# Mutations in a nanobody against a bacterial endonuclease

The target was a bacterial endonuclease, with this sequence: MFHVYILESLKDKSQYVGFTQNLDLRLNYHNNKKVKSTKSKTPWKIIYTEKFDTRIEARSKEKYLKSATGRKFRKNLFRNSGD

The starting nanobody, numbered sequentially rather than by an antibody scheme: QVQLVETGGGLVQPGGSLRLSCTASGFTDDYYYLNWVRQAPGKGLEWLSSIFSGGSYTLYADSVKGRFTISRDNAKNTLYLQMNSLQPDDTAVYFCAKSSVTGGRGNYDYWGQGTQVTVSS

Backbone model:
């Protein structure tokens, strides 16, 4: 089981997209500054998850979310998020 | 069915301590937040603390940081809030609530009925 996730930085609201088999461990790894691309903007919170049966499917969704079209999708998805 | 039930509220003197419990059942999500939120008389909801489903990450509102501790016992499906140094303005109904992160929302999907905490002399 694979999980595509989106993090939001509590520092500056920037987002990071990834996937993992264990999101609890991965979030801990990000917030302990063990990931080069995210360590400067800790702490992070998870704002999105989606699970997939296969790595290929998860990778495909991750690539989509990182694309220009995926950025528009994320923007619309979080427009009314809040309280 | 998802159910959340708070216990442990009561009357306590200023400076005292209480531990709230929230038993949780019926969750089907792999990942989520559990939250403590309170509502003082005549006021809106105030978020206090959150814990991620595996217990690896916690967040606190500035108003309770250092006094309140959120924790979870996954074997018992129980969320806790240890409240120390209680003051009269901590008087409120305390709720536990589940937040789904599936599909990109941070809203509270499920709520308990609440437990009353009263801090007075």
């Amino acid at each position: 089981m694979f999980h595509v996730y989106i993090l939001e930085s509590l520092k500056d609201k920037s987002q990071y997209v990834g996937f993992t088999q264990n999101l609890d461990l991965r979030l801990n790894y990000h917030n302990n500054k063990k990931v080069k691309s995210t360590k400067s903007k800790t702490p992070w919170k998870i704002i999105y998850t989606e699970k997939f049966d296969t790595r290929i499917e998860a990778r495909s969704k991750e690539k989509y979310l990182k694309s220009a079209t995926g950025r528009k999708f994320r923007k619309n998805l979080f427009r009314n998020s809040g309280d | 069915q998802v159910q959340l039930v708070e216990t442990g509220g009561g009357l306590v003197q200023p400076g005292g301590s209480l531990r709230l419990s929230c038993t949780a059942s019926g969750f089907t999500d792999d990942y989520y937040y559990l939250n403590w939120v309170r509502q003082a008389p005549g006021k809106g909801l105030e978020w206090l603390s959150s814990i991620f489903s595996g217990g690896s990450y916690t967040l606190y509102a500035d108003s309770v940081k250092g006094r309140f501790t959120i924790s979870r016992d996954n074997a018992k499906n129980t969320l806790y809030l240890q409240m120390n140094s209680l003051q009269p303005d901590d008087t409120a109904v305390y709720f536990c609530a589940k937040s789904s992160v599936t599909g990109g929302r941070g809203n509270y999907d499920y709520w308990g009925q609440g437990t009353q905490v009263t801090v007075s002399s």

Every structure and every effect on binding described here was predicted by computation, and none was measured.

## Step 1: S53G and V101I

Combining S53G in CDR2 with V101I in CDR3 reduced predicted binding. Ser53 had only grazed the target's Asp24, whereas Val101 had rested against target Ile46 and Thr49 and formed a backbone-to-backbone hydrogen bond with Thr49. The variant could not be placed reliably on the target, so its contacts were unknown and neither mutation could be blamed alone. The starting design remained the incumbent.

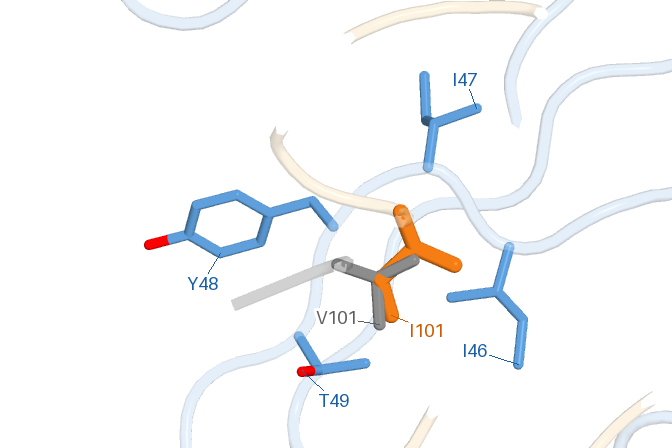
V101I beside target Ile46 to Thr49, with the old side chain in gray, the new one in orange and target residues in blue. Each close-up shows one of several predicted models, with close polar atoms joined by dashes; some don't hold up in repeat predictions, and the text doesn't count them.

## Step 2: V101H

With V101H alone, computed binding went down, and the mutation was dropped. Valine had offered a compact, nonpolar side chain to the target strand carrying Ile46 and Thr49. Histidine is larger and more polar, and may have fitted poorly where the two backbones met, although there was no dependable pose to confirm this.

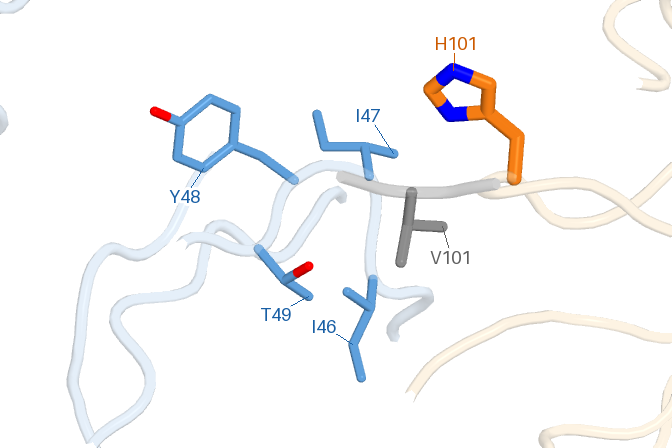
V101H, laid onto the earlier design's pose, near target Ile46 to Thr49.

## Step 3: S99E

The CDR3 mutation S99E improved predicted binding. Ser99 had made no consistent contact with the target, while Glu99 formed a salt bridge with the target's Lys45. The longer side chain probably closed a gap that serine could not span, and brought a complementary charge with it. This variant became the incumbent.

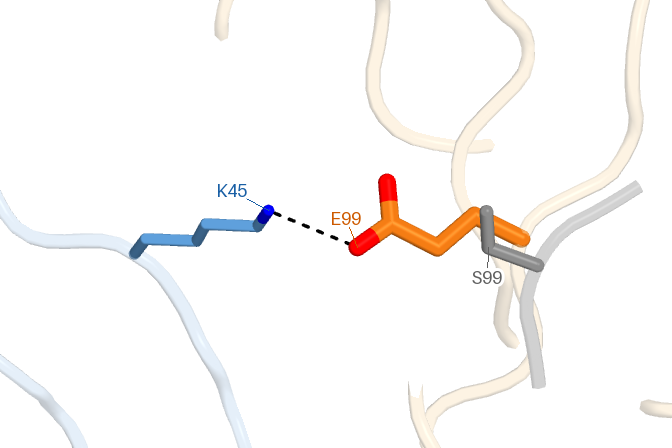
S99E and the target's Lys45.

## Step 4: V101S and G103W

The modelled interaction got weaker with V101S and G103W, and neither was kept. In the incumbent, both CDR3 residues hydrogen-bonded through their backbones to the backbone of target Thr49, and Val101 also leaned against that residue. The variant had no trustworthy pose. Either the loss of valine's nonpolar surface or the bulk of tryptophan could have upset this pairing.

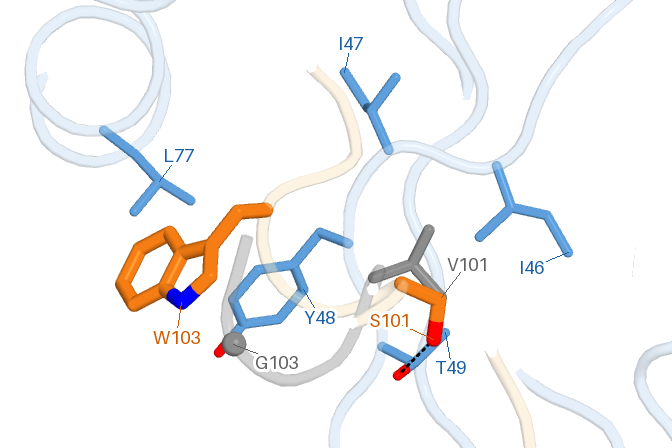
V101S and G103W with target Ile46 to Thr49 and Leu77.

## Step 5: F52M and S53H

The CDR2 pair F52M and S53H was expected to give a weaker binder and was set aside. Phe52 had lain against target Leu23, Asp24, Leu27 and Ile46, a largely hydrophobic patch spanning a helix and a strand. Flexible methionine may have covered it less well, or histidine may have crowded Asp24, which Ser53 had just reached. The predicted complex was too uncertain to tell.

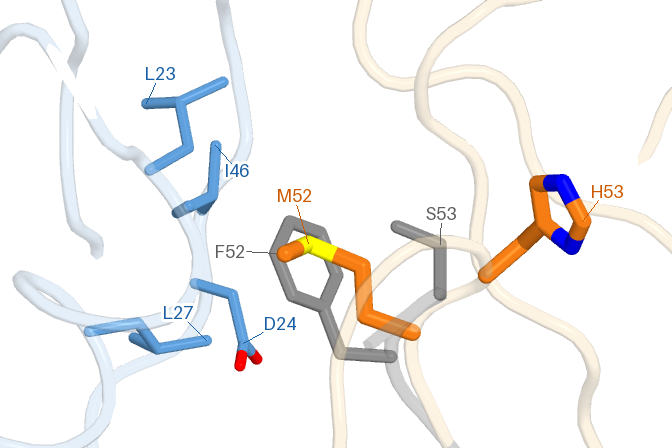
F52M and S53H with target Leu23, Asp24, Leu27 and Ile46.

## Step 6: Y57N and E99Q

With Y57N in CDR2 and E99Q in CDR3, computed binding went up sharply. Tyr57 had rested on target Leu27, Asn31 and Pro43. Asn57 stayed against Leu27 and Asn31 and added hydrogen bonds to Asn28 and Asn31, plausibly because an amide, as both donor and acceptor, suited this polar stretch of helix. Gln99 held target Lys45 by a hydrogen bond in place of the salt bridge.

Elsewhere, the binder's Tyr33 settled against target Ile46 and its Leu59 against Pro43, while its Ser56 traded a hydrogen bond to the Asp24 backbone for one to Asn28. The salt bridge from binder Asp30 to target Lys51 was lost. Neither mutation was tested alone, so the gain belonged to the pair, and both passed into the new incumbent.

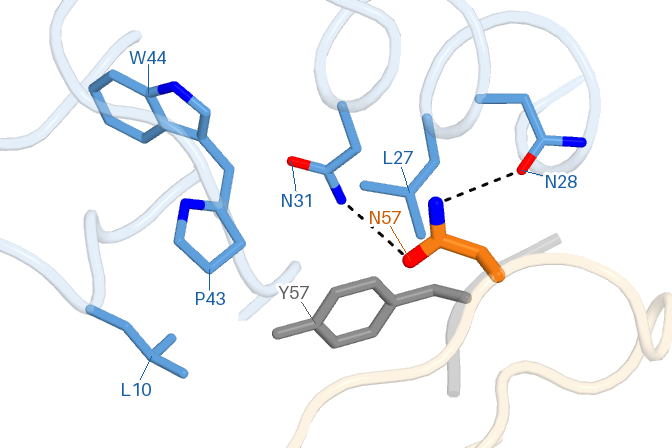
Y57N among target Leu10, Leu27, Asn28, Asn31, Pro43 and Trp44.

## Step 7: N107G

Predicted binding was essentially unchanged by N107G in CDR3. Asn107 had no regular partner, and Gly107 only brushed Ser81 and Asp83 at the target's C-terminal end. Binder Asp30 regained its salt bridge, but Tyr31 lost its hydrogen bond to the target's Leu23 backbone and its packing against Asp24, and Asn57 no longer packed against target Asn31. These shifts may have offset each other. The incumbent stayed.

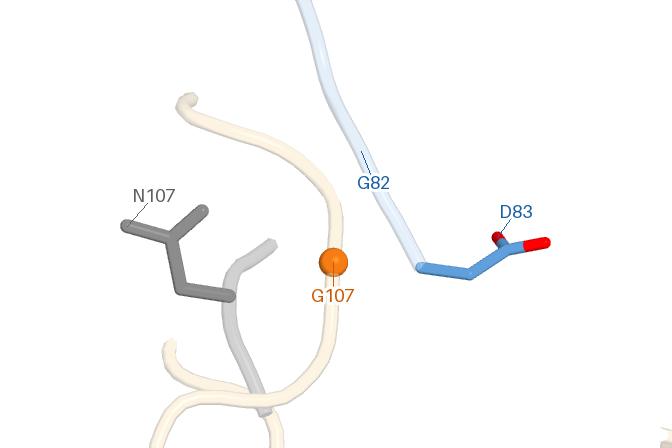
N107G near the target's Gly82 and Asp83.

## Step 8: Y33F and T102S

Together, Y33F in CDR1 and T102S in CDR3 weakened the modelled interaction and were not retained. Phe33 still lay against target Lys45 and Ile46 and also reached Leu27, but without a hydroxyl it lost tyrosine's hydrogen bond to the Ile46 backbone. Binder residue 102 only skimmed target Thr49 before and after. The missing hydroxyl was a plausible cause, though this step could not separate the mutations.

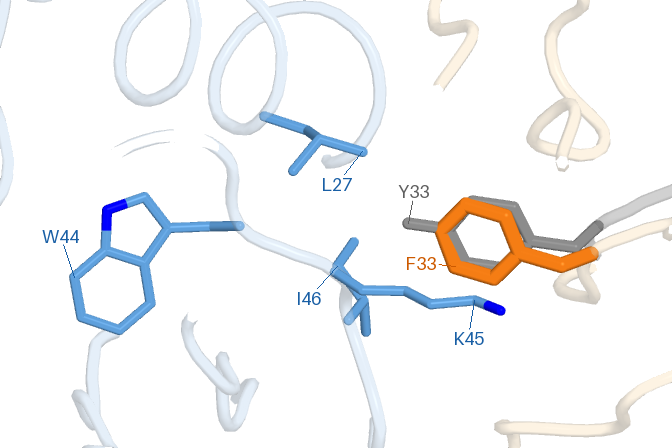
Y33F with target Leu27, Trp44, Lys45 and Ile46.

## Step 9: G103S

G103S reduced predicted binding, so glycine stayed. Ser103 made only glancing contact with target Tyr48, Thr49 and Leu77, and the backbone-to-backbone hydrogen bond from Gly103 to Thr49 disappeared. The binder's Val101 also lost a hydrogen bond to Thr49. Serine seemed to have nudged CDR3 out of alignment with the target strand, and the return of the binder's Asp30 salt bridge did not compensate.

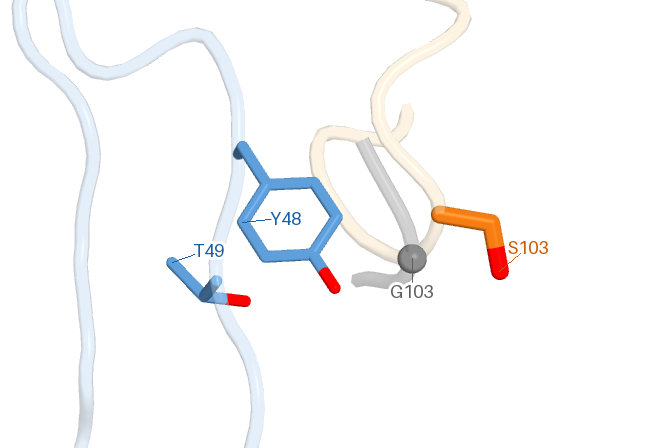
G103S beside target Tyr48 and Thr49.

## Step 10: Y33D and V101N

Computed binding fell steeply with Y33D and V101N, and the incumbent stood. Tyr33 and Val101 had supplied both packing and hydrogen bonds along the target strand from Lys45 to Thr49. No reliable binding mode emerged for the variant. Short polar side chains probably covered Ile46 poorly, and aspartate would have struggled to reach as far as the tyrosine hydroxyl.

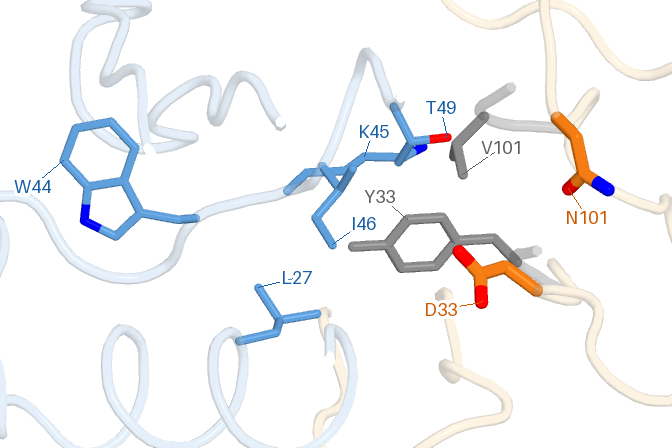
Y33D and V101N, laid onto the earlier pose, with target Leu27, Trp44 to Ile46 and Thr49.

## Step 11: G104W

The G104W variant was expected to be a weaker binder and was discarded. Gly104 in CDR3 had lightly touched target Ile47, Tyr48, Leu77 and Phe78, whereas Trp104 packed against Leu77. The contacts did not explain the decline, although the loop may have benefited from glycine's small size or flexibility.

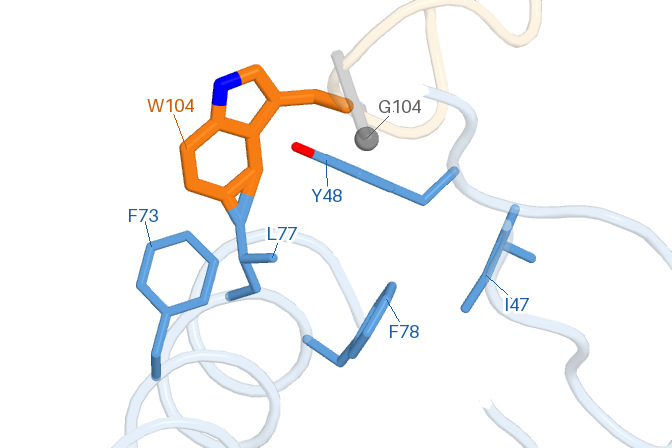
G104W with target Ile47, Tyr48, Phe73, Leu77 and Phe78.

## Step 12: Y33F

On its own, Y33F greatly reduced predicted binding and was rejected. The ring again sat against target Leu27, Lys45 and Ile46 with no hydrogen bond to the Ile46 backbone. The binder's Tyr31 and Ser56 also lost their hydrogen bonds to target Leu23 and Asn28. New polar contacts from binder Asp30, Tyr31 and Asn35 did not make up the difference.

This step isolated the hydroxyl, which probably helped to position the wider interface as well as making its own bond. The contacts did not show why the penalty had been smaller alongside T102S.

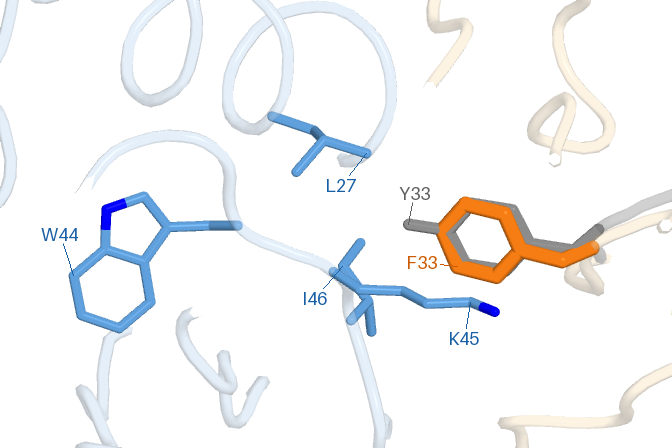
Y33F alone, near target Leu27, Trp44, Lys45 and Ile46.

## Step 13: Y33L and G103M

The modelled interaction got much weaker with Y33L and G103M, and neither was carried forward. Leu33 preserved packing against target Lys45 and Ile46 but lost the hydrogen bond, and the binder's Tyr31 and Gly54 lost theirs to target Leu23 and Asp24. Met103 kept the backbone bond with target Thr49, so that bond did not strictly require glycine. This pointed toward position 33 without clearing methionine.

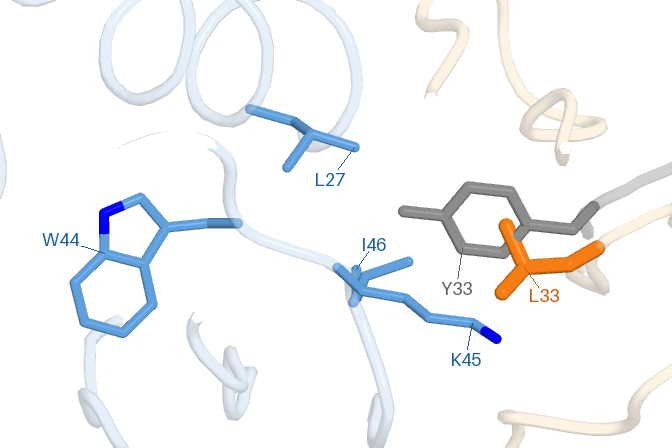
Y33L with target Leu27, Trp44, Lys45 and Ile46.

## Step 14: Q99W

Computed binding went down with Q99W, leaving the incumbent in place. Trp99 lay against target Lys45, Ile47 and Phe78 but gave up glutamine's hydrogen bond to Lys45, and binder Val101 lost a hydrogen bond to target Thr49. A polar partner for the lysine appeared to be worth more here than added hydrophobic contact.

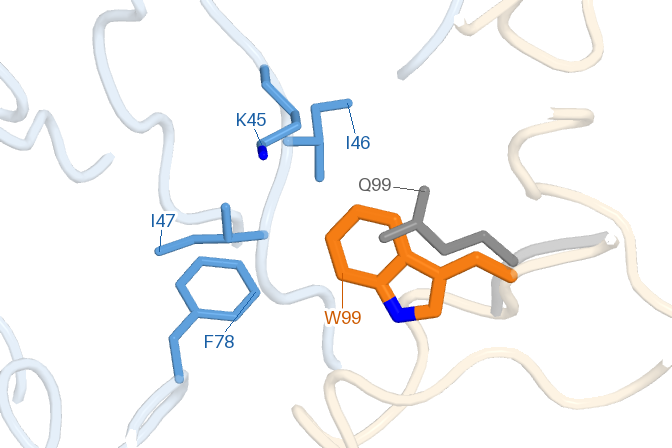
Q99W beside target Lys45, Ile46, Ile47 and Phe78.

## Step 15: Y33F and S100F

Pairing Y33F with S100F in CDR3 strongly reduced predicted binding, and both were dropped. Neither Ser100 nor Phe100 engaged the target consistently, while Phe33 again lacked the bond to the target's Ile46 backbone. Binder Asn57 gained contacts with target Asp24 and Asn28, but binder Tyr31 and Ser56 lost hydrogen bonds. Given step 12, Y33F could have accounted for the result.

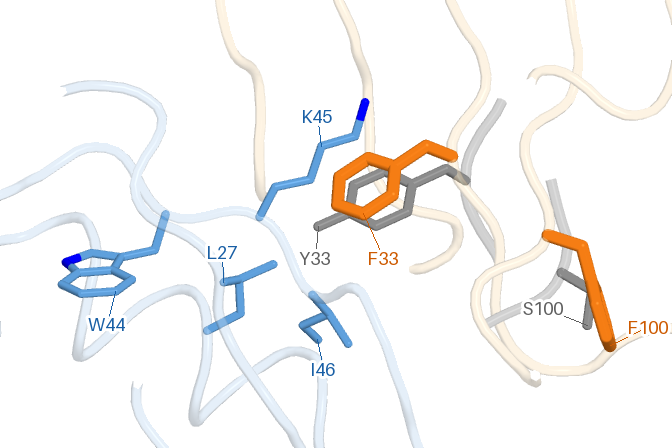
Y33F and S100F with target Leu27, Trp44, Lys45 and Ile46.

## Step 16: Y33F and Q99S

The variant carrying Y33F and Q99S was expected to be a much weaker binder and was not adopted. The nanobody docked differently, with Phe33 against target Ile46, Ile47 and Tyr48 and Ser99 lacking a steady partner. Losing the hydrogen bonds to both Ile46 and Lys45 may have freed it to shift on the target strand.

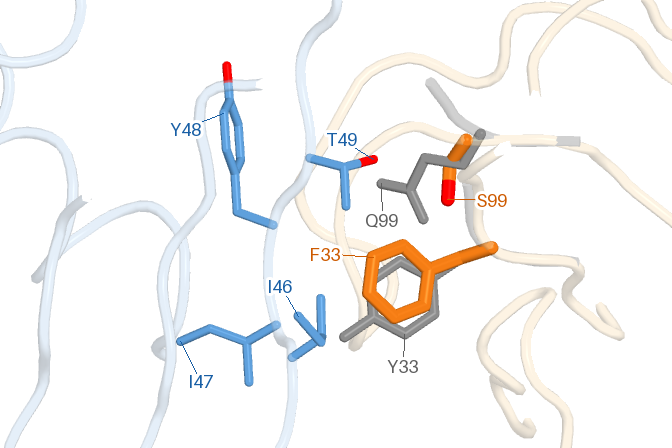
Y33F and Q99S near target Ile46 to Thr49, with the old binder laid onto the new pose.

## Step 17: Y33D and S56Y

With Y33D and S56Y, the modelled interaction weakened greatly, and the incumbent was retained. The mutations removed the tyrosine that had gripped target Ile46 and the CDR2 serine that had hydrogen-bonded to target Asn28. The new pose was too uncertain to interpret. As in step 10, nothing suggested that aspartate at position 33 profited from the target's nearby Lys45.

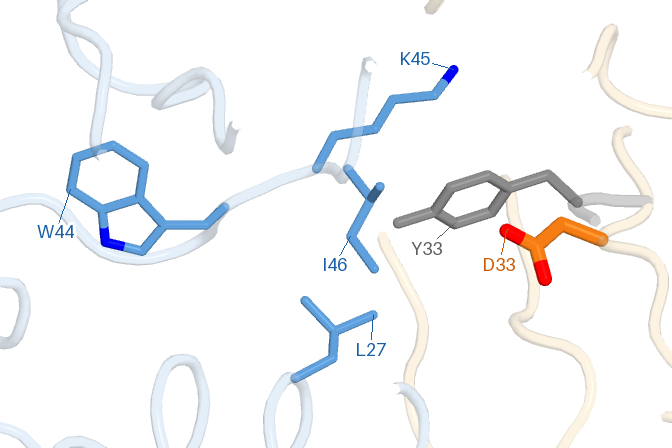
Y33D, laid onto the earlier pose, with target Leu27, Trp44, Lys45 and Ile46.

## Step 18: G54S and T58A

The CDR2 mutations G54S and T58A lowered computed binding and were left out. Gly54 had bonded to target Asp24 through its backbone, and Ser54 both hydrogen-bonded to and packed against that residue. Position 58 had no lasting contact in either form. Binder Asp30, Ser50 and Ser56 gained polar contacts, but Tyr31 and Val101 lost hydrogen bonds to target Leu23 and Thr49. Those losses may have outweighed the gains.

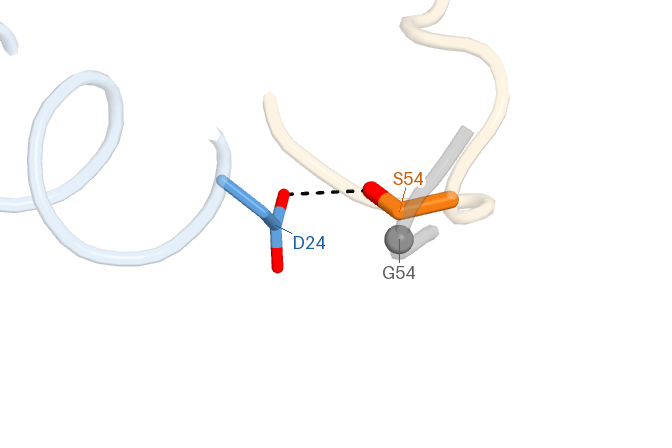
G54S and the target's Asp24.

## Step 19: V101A and G104T

Predicted binding was reduced by V101A with G104T, so the incumbent stayed. Ala101 only skimmed target Ile46 to Thr49, and neither it nor Gly103 kept a backbone bond with Thr49. Binder Thr104 gained packing against target Phe78, and Thr102 against Thr49, but binder Arg105 came close to the like-charged target Lys13. CDR3 seemed to have slipped from its pairing with the strand, through either mutation or both.

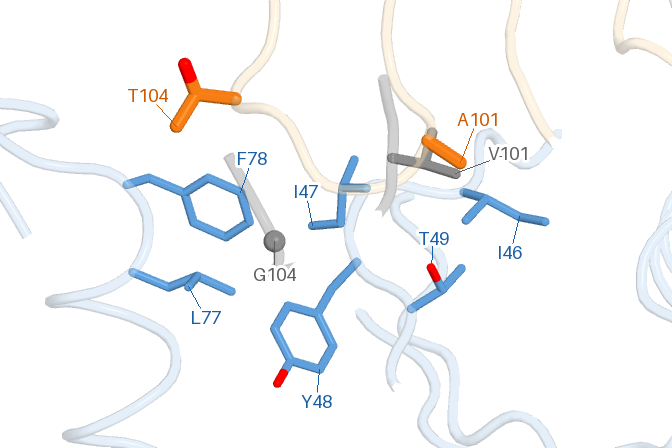
V101A and G104T with target Ile46 to Thr49, Leu77 and Phe78.

## The final design: Y57N and S99Q

The best design was the incumbent from step 6, with this sequence: QVQLVETGGGLVQPGGSLRLSCTASGFTDDYYYLNWVRQAPGKGLEWLSSIFSGGSNTLYADSVKGRFTISRDNAKNTLYLQMNSLQPDDTAVYFCAKQSVTGGRGNYDYWGQGTQVTVSS

It differed from the start by Y57N and S99Q, the latter reached by way of glutamate. Its predicted binding was far stronger than that of the start, and its interface was modelled with moderate confidence.

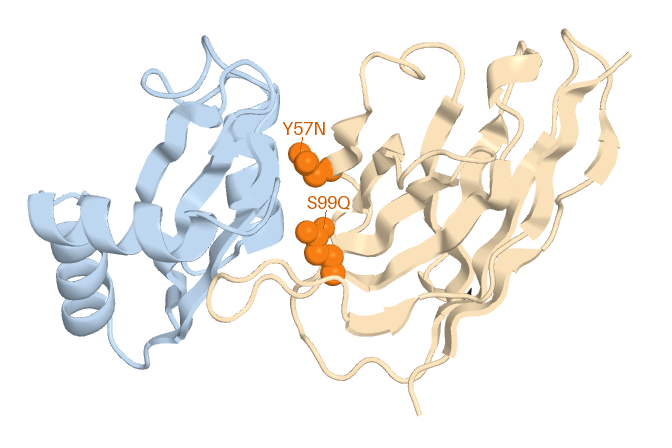
The final complex, with the target in pale blue, the binder in pale orange and the side chains that differ from the start as orange spheres.

## What the predictions favored

The predictions favored a binder that held the target strand from Lys45 to Thr49 with both hydrogen bonds and packing. The clearest preference was for tyrosine at binder position 33, with its ring against Lys45 and Ile46 and its hydroxyl bonded to the Ile46 backbone. In CDR3, compact, nonpolar Val101 and Gly103 supported backbone pairing with target Thr49, and position 99 did best with a long polar side chain, glutamine or glutamate, that reached Lys45.

On the target helix, the favored arrangement had the binder's aromatic Tyr31 and Phe52 around Leu23, and its Gly54 backbone bonded to Asp24. Small polar side chains met the target's asparagines, with Ser56 bonding to Asn28 and Asn57 to both Asn28 and Asn31. Nearby, binder Trp47 and Leu59 covered target Leu10. These preferences were less certain, because positions 52, 54, 56 and 57 changed only in paired mutations, and 31, 47 and 59 never changed.

The predictions argued against replacing the binder's Tyr33, even with phenylalanine, against exchanging Val101, and against enlarging Gly103 or Gly104. Tryptophan at 99 or 104 added hydrophobic contact yet lowered computed binding. The salt bridge from binder Asp30 to target Lys51 was also a poor guide, being absent from the best design and present in several that ranked below it.